# A nanobody against an anti-sigma factor antagonist

The target is the anti-sigma factor antagonist of an Aeromonadales bacterium: MGISVNISGDKKTATIKVNGRFDFSLHNEFRKSYKDVDMTSGQYLVDLSGTDYLDSSALGMLLLLKEQADSQSCSVKLTGFTDEIKEILVIASFDKIFTLG

The starting nanobody, numbered sequentially along its chain, is: QVQLVESGGGVVQTGDSLMLSCTVSGHIGSDYALGWFRQTPRKQREFVAAIIVQIDATIYGNSVKGRFTVSRDNAKNMVYLRMNSLKPEDTAVYFCAVLIFYRDSSGGTKARRYWGQGTQVTVSS

Modelled complex:
């Protein structure tokens, strides 16, 4: 079970790592990883290297993070994903919403 | 098989409201996302709004947040976009879309997106 978060020493980067299946079972834990982060003009980095599965709820969770990030003038970068996950992200037009690394 | 048909577009004035409708037909399963995109002739297609049923969430693009509302009627297989306080910048072809998730034979996750034909919204000053 499946979410870890690390805030960089300069408080400009919050890294959220997803381990295991990225589905609705992680909804509460994913929200908790960012809801209280007090960051301005920084970056959220979502590390997907620990997962090979996502569904519609995972896309929704990422979009909710983006909504908060926008209110904080922060960017969101998705990284570490498999080629299979990348294909889904591109089909969902997430390359136009997020930075894909 | 999956078809999306938008309606409700038209010509309105700045400050007006308009509601777009989209009928979704065909087999879409239980794991999907519904949304709206828009496009002007010289720009790439822009995300407008989405509804993620499994987590009961609605999400909006920055340019429309606070003015537009996405909703659905599951019994009628309809998705709606209510657009308030329209501006000339909202002029575009609006597309309904569904993204369907499924598992392939190896257990891997796949997705497929379907688009409607689009409906024109023109906001005059």

All structures and binding effects here come from computation, not experiment.

## The binder's loops around target S56 and A92

Is the mutant with F101I, T109D, K110R and R113L predicted to bind better than the starting design, worse, or the same? Worse, so the start remains the running best. In the binder's third binding loop, CDR3, F101 lies against target L54, D55, S56, L59 and I88, whereas isoleucine keeps only D55 and S56. Binder D109 brings a negative charge near target E84. R110 preserves the salt bridge to target E87, and L113 trades hydrogen bonds to the target backbone for contact with I91. Lost hydrophobic contact and charge repulsion are both plausible costs.

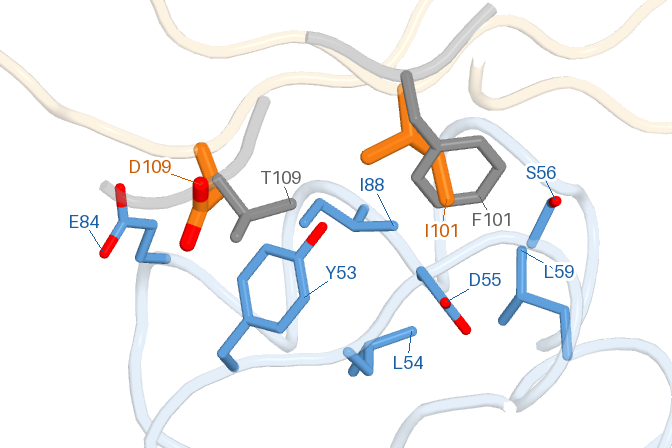
F101I and T109D near target Y53, L59, E84 and I88, with old side chains gray, new ones orange and target residues blue. Throughout, dashed lines are the polar contacts of just the one model drawn; the description keeps to bonds found in a majority of the models.

Do D31Y and L99S weaken predicted binding? Yes, greatly, and the mutant cannot be placed reliably on the target. In the running best, D31 of CDR1 hydrogen-bonds to the side chain and backbone of target S56, while L99 of CDR3 rests against target A92. Tyrosine probably cannot reproduce those bonds, and serine offers little hydrophobic surface.

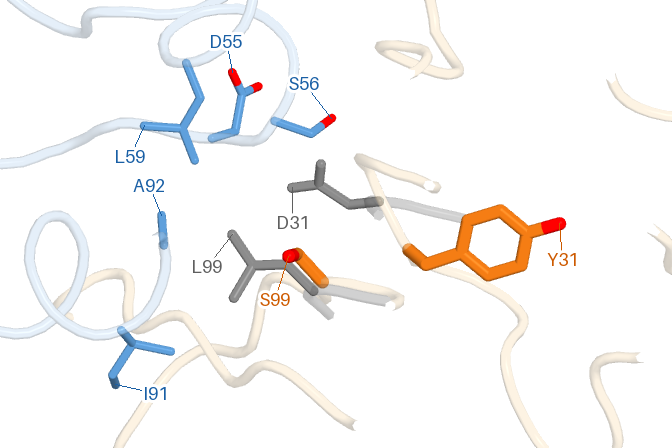
D31Y and L99S, laid onto the earlier design's pose, beside target D55, S56 and A92.

Would you expect I52R and T109V to destabilise the complex? Yes, it is likely much less stable, and no dependable binding arrangement emerges. Binder I52, in CDR2, sits against the target helix at G60, where a long, charged arginine may not fit. Valine also removes the hydroxyl of binder T109, so the blame cannot be assigned.

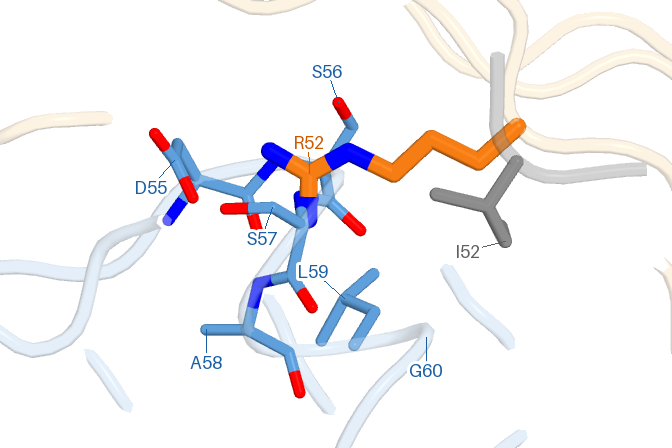
I52R, laid onto the earlier design's pose, beside target residues D55 through G60.

Is the binder worse than the running best after D31T and Y32E? Yes, it is predicted to bind far worse. Binder T31 loses the hydrogen bonds to target S56 and finds no lasting partner. Binder E32, like the tyrosine before it, only grazes S56, so it adds a charge with no evident compensation.

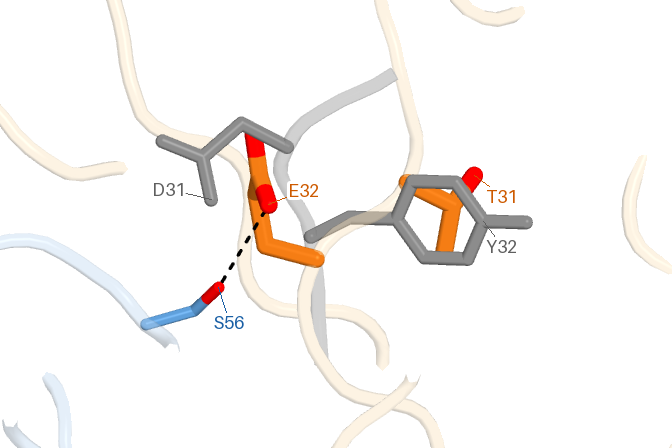
D31T and Y32E near target S56, with the old binder laid onto the new pose.

Does the mutant with Y32S and L99E come out better, worse or the same? Worse, by prediction. Binder S32 gains a backbone hydrogen bond to target S56. E99 still meets target A92, but a carboxylate is probably a poor partner for that nonpolar side chain. Elsewhere, the binder loses contacts with target S57 and Y53 and its salt bridge to E87.

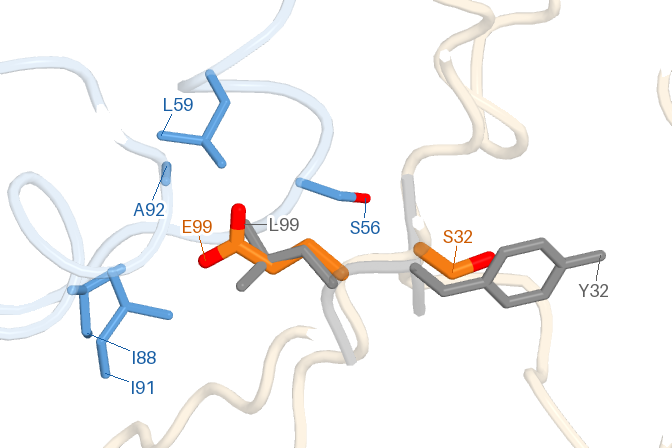
L99E and Y32S with target S56, L59, I88, I91 and A92.

Do D31Y and R113F make this a weaker binder? Yes, far weaker in the prediction, with no trustworthy structure for the complex. Binder D31 normally hydrogen-bonds to target S56, and R113 to the backbone of target I91 and A92. Aromatic replacements may undo both polar attachments at once.

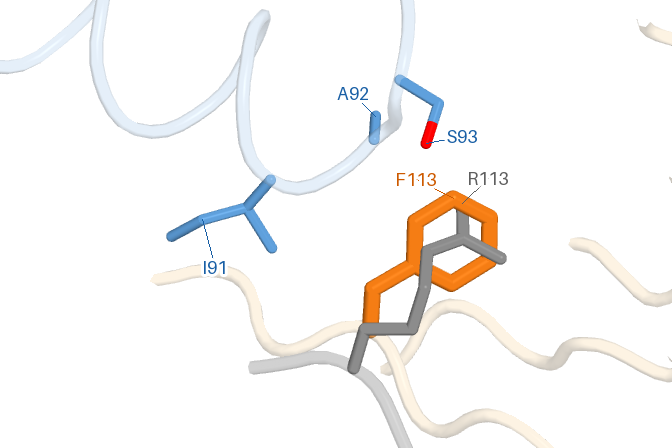
R113F beside target I91, A92 and S93.

Should D31H and A111R be expected to destabilise the complex? Yes, it is likely destabilised severely, and its geometry is uncertain. Besides removing binder D31 again, this mutant puts arginine where the small A111 of CDR3 fits against target I88. Crowding there is a possible cause.

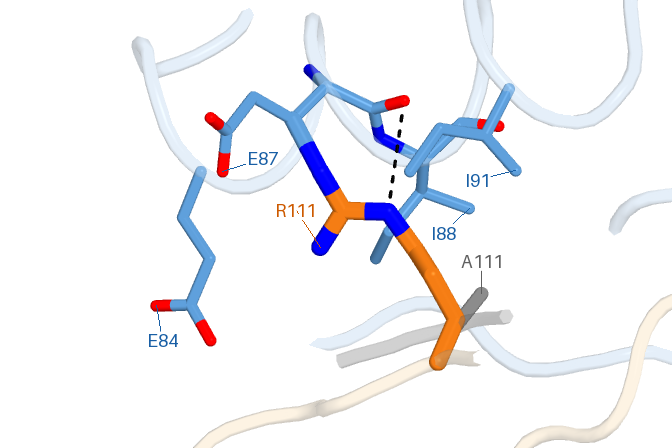
A111R among target E84, E87, I88 and I91.

Is binding poorer after L99Y and F101H? Yes, it is computed to be far poorer. Binder Y99 spreads beyond target A92 to S56, L59, I88 and I91. Meanwhile, H101 gives up the phenylalanine's hold on target L59 and I88, lying by Y53 and D55 and hydrogen-bonding to the backbone of L54. The salt bridge to target E87 disappears too. The tyrosine's wider reach apparently does not repay this rearrangement.

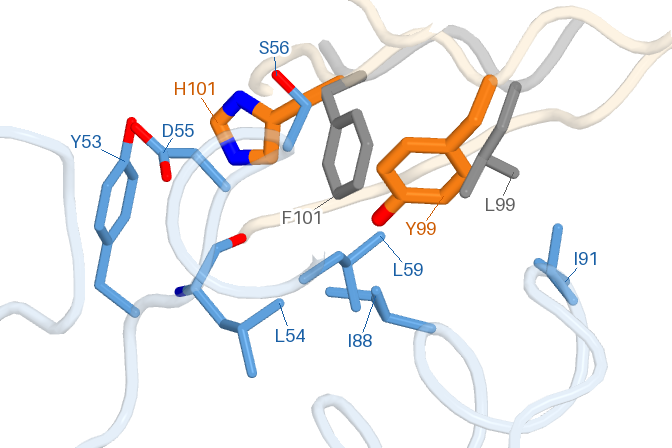
F101H and L99Y with target Y53, L54, L59, I88 and I91.

Taken together, do D31T, T58N, L99I and R103K leave predicted binding better, worse or unchanged? Worse, so nothing has yet been carried forward. Binder T31 touches target D55 but loses the bonds to S56, which may matter even though binder Y32 and Q54 form new ones. N58 remains at the fringe of target E67, and I99 keeps target A92. K103 adds contact with target Y53 but leaves a positive charge near target R21.

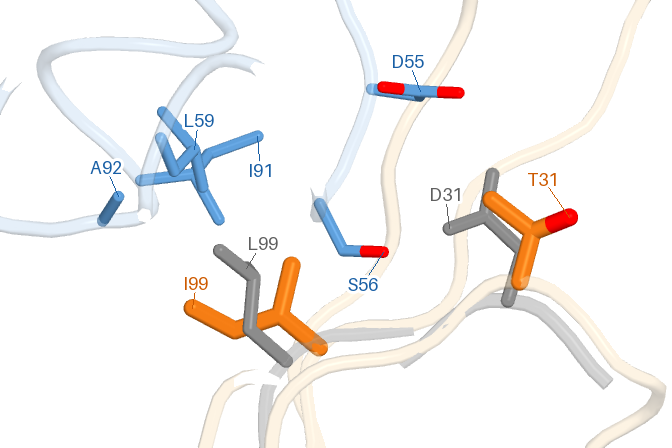
D31T and L99I near target D55, S56 and A92.

## CDR3 near target Y53 and I88, and CDR1 near L59

Do G108R and T109Q weaken the binder? No, predicted binding is stronger, and this mutant becomes the running best. Binder Q109 keeps the threonine's contacts with target Y53 and I88 and its backbone hydrogen bond to E84, and adds a hydrogen bond to the backbone of target L54. R108, like the glycine, only brushes target E84. The reach of glutamine's amide is the likelier explanation, though neither mutation is tested alone.

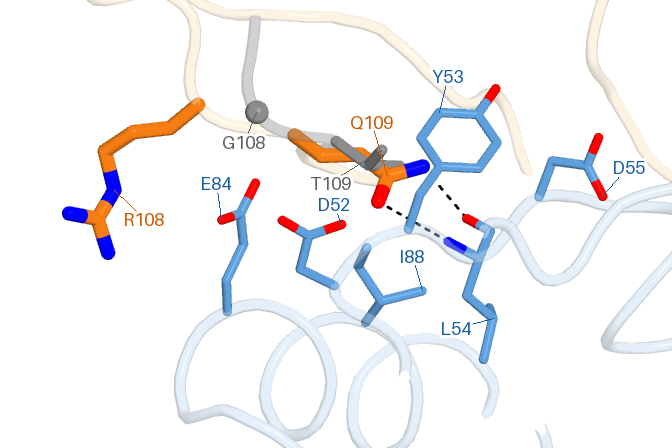
T109Q and G108R with target Y53, L54, E84 and I88.

Would you expect Y32G and A33L to destabilise this new complex? Yes, the predicted loss is large. Binder L33 reaches target L59, while G32 stays marginal at target S56 and binder I55 loses target H27. These contacts hardly explain the size of the drop. Glycine may loosen CDR1, or leucine may crowd it.

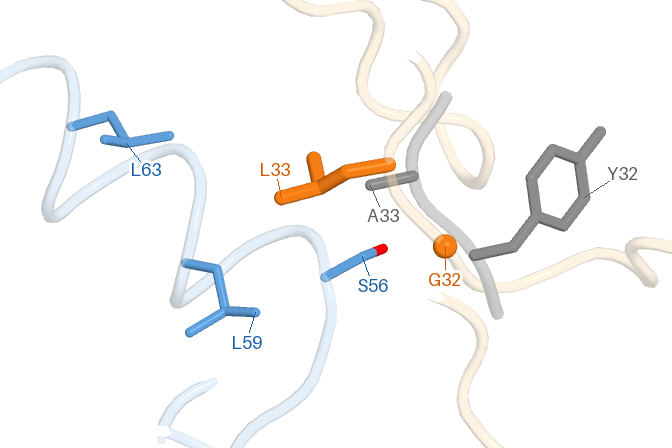
A33L and Y32G beside target S56, L59 and L63.

Is the binder worse than the running best after F101V and A111D? Yes, far worse by prediction, and no convincing bound structure is found. Valine is probably too short to cover the patch that binder F101 fills between target L54, L59 and I88. Aspartate would set a charge against the hydrophobic target I88, close to the acidic E87.

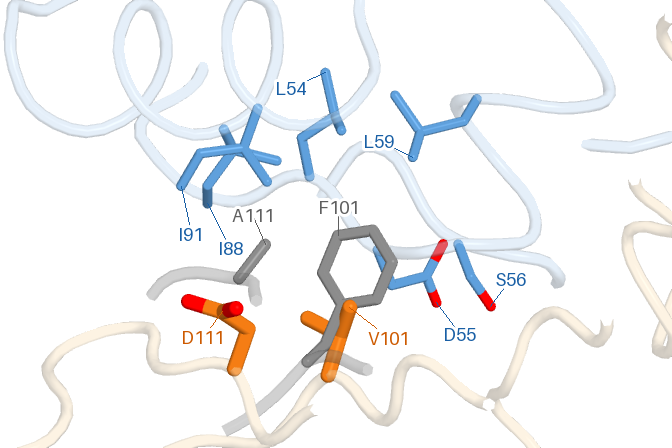
F101V and A111D with target L54, L59, I88 and I91.

## CDR1 and CDR2 along the target helix from S56 to E67

Is the mutant with Y32R, I55F, I59L and R112V better, worse or the same? It is predicted to be worse. Binder F55 adds target M61 and L64 to the isoleucine's contacts, and binder L59 trades target L64 for F94 and I97. R32 makes a backbone hydrogen bond to target S56, while V112 has no steady partner. However, binder D31 loses its bonds to S56, and binder N62 its bond to target D70. The added hydrophobic contact may come at the expense of polar fit.

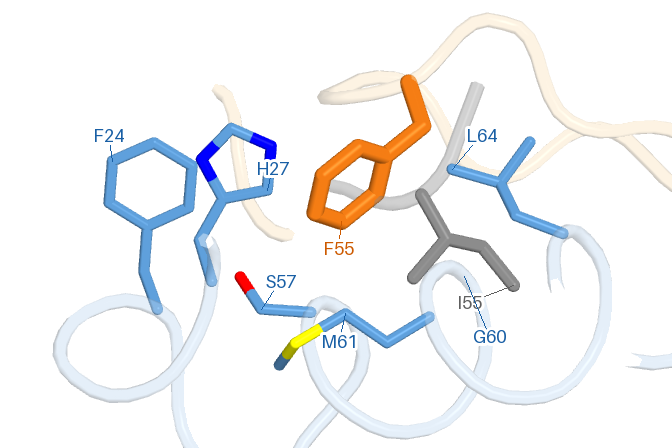
I55F with target F24, H27, M61 and L64, the old binder laid onto the new pose.

Do D31E, Y32F, I59L and K110R weaken modelled binding? Yes, by a wide margin, although each is chemically conservative. Binder E31 remains near the like charge of target D55 but no longer bonds to S56, suggesting that aspartate's length matters. Binder L59 keeps target L63 and loses L64. F32 and R110 behave much like the residues they replace.

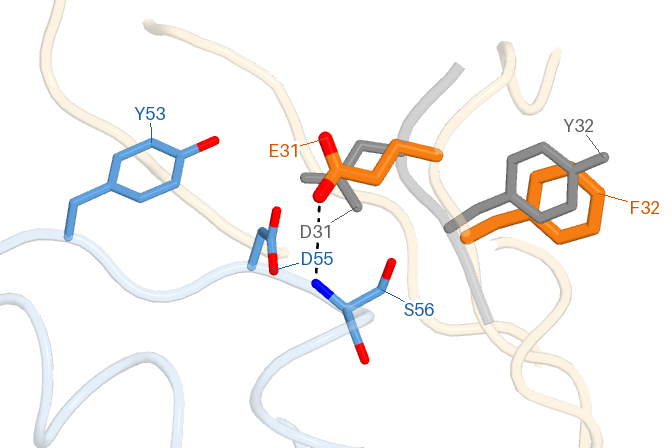
D31E and Y32F near target Y53, D55 and S56.

Are Y32V and A57I likely to destabilise the complex? No, it is likely stabilised, and both mutations join the running best. Binder A57 scarcely reaches target L64, whereas isoleucine settles against both G60 and L64. Glycine leaves room on a helix surface that a branched hydrophobic side chain can plausibly fill. Binder I55 loses target H27 and G60, and V32 remains peripheral to target S56, though it could contribute indirectly.

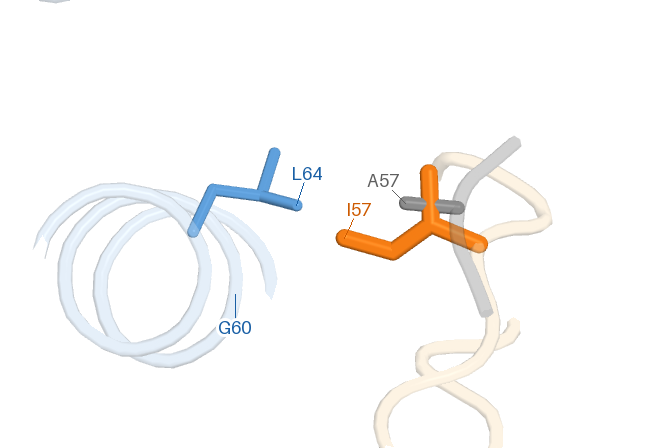
A57I beside target G60 and L64.

## Target D55 and the helix from E84 to A92

Is the binder worse after D31R, L99V, Q109Y and A111W? Yes, it is predicted to be far worse, with no reliable placement on the target. The mutations remove the aspartate that bonds to target S56, shorten the side chain at target A92 and replace the glutamine that now bonds to target Y53. Tryptophan may also be too large for the space beside target I88.

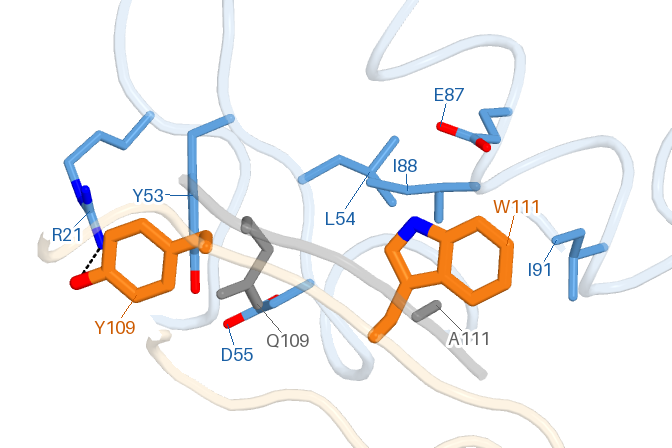
Q109Y and A111W with target Y53, E87, I88 and I91.

With S30T, V32I, A111R and R113T, is predicted binding better, worse or the same? Much worse. Binder R111 contacts target E87, I88 and I91 and forms a salt bridge with E87, but binder K110 loses its own bridge to that residue. T113 gives up the backbone bonds to target I91 and A92. In CDR1, T30 stays unengaged and I32 gains a backbone hydrogen bond to target S56. The new salt bridge seems merely to replace the old one, leaving the loss at binder position 113 unpaid.

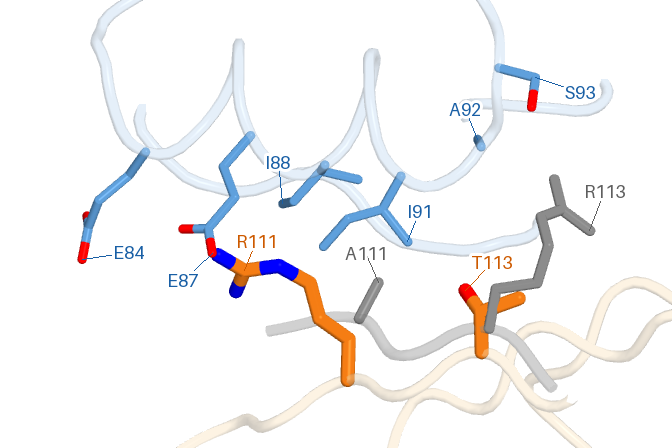
A111R and R113T along target E87, I88, I91 and A92.

Do D31S, F101Y, A111E and R112T make a weaker binder? Yes, a far weaker one is predicted, and how it would sit is unclear. Serine may not sustain the bonds to target S56, while tyrosine and glutamate bring polar groups toward the hydrophobic surface around target I88. Binder R112 only skims target I91, so its replacement is a less obvious cause.

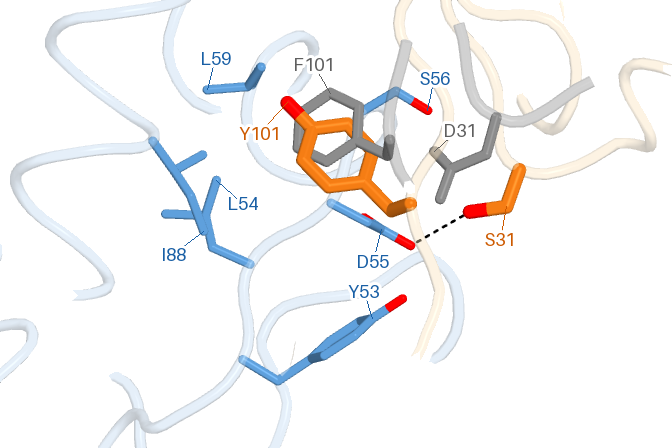
F101Y and D31S near target D55, S56, L59 and I88.

Would you expect Q54K, F101L, K110R and R113M to destabilise the complex? No, it is likely stabilised, and all four are kept. In CDR2, K54 exchanges a hydrogen bond to target S57 for a salt bridge with target D55. Binder L101 loses target I88 but retains L54 and L59, which the earlier isoleucine did not. R110 maintains the bridge to target E87, and M113 lies against target I91 and A92 without arginine's hydrogen bonds. The new charge pair is an appealing explanation, but its contribution is not isolated.

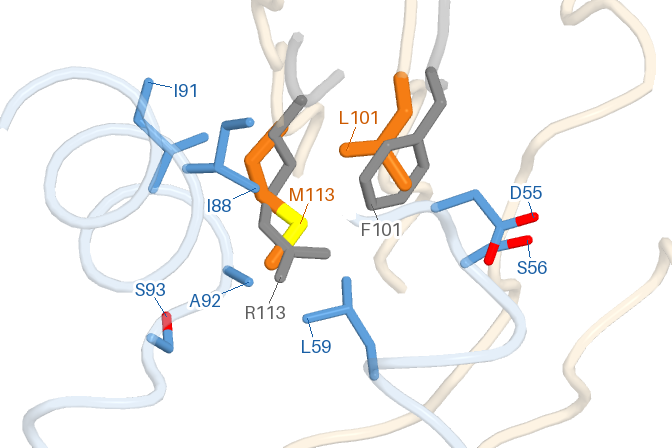
F101L and R113M with target D55, S56, L59, I91 and A92.

## The whole interface

The best design carries Y32V, Q54K, A57I, F101L, G108R, T109Q, K110R and R113M. It is predicted to bind far better than the start, with a confidently modelled interface.

Its sequence is: QVQLVESGGGVVQTGDSLMLSCTVSGHIGSDVALGWFRQTPRKQREFVAAIIVKIDITIYGNSVKGRFTVSRDNAKNMVYLRMNSLKPEDTAVYFCAVLILYRDSSGRQRARMYWGQGTQVTVSS

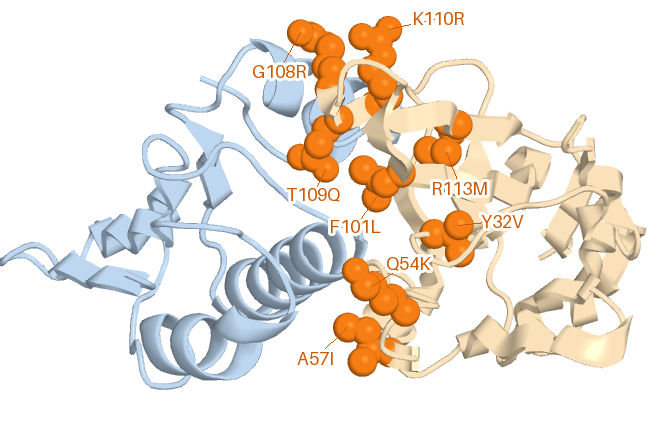
The final complex, with the target pale blue, the binder pale orange and side chains that differ from the start as orange spheres.

The predictions favor hydrophobic side chains against the target's helices. Binder isoleucines 52, 55, 57 and 59 cover the surface around target F24, G60, L63 and L64. Binder L101 meets target L54 and L59, while L99, A111 and M113 cover target I88, I91 and A92. Framework residues F37 and F47 extend this surface to target S93 and I97.

Around that core, the predictions favor well-placed polar partners: aspartate at binder position 31 for target S56, glutamine at 109 for the backbone of target L54, and positive side chains at 54 for target D55, at 65 for E67, and at 108 and 110 for E87.

They argue against replacing binder D31 or L99, putting bulk or charge at 111, or using polar or beta-branched side chains at 101. Every mutant with such a change fares worse, although each also carries other mutations. Extra contacts alone are a poor guide, especially when they displace existing hydrogen bonds or salt bridges.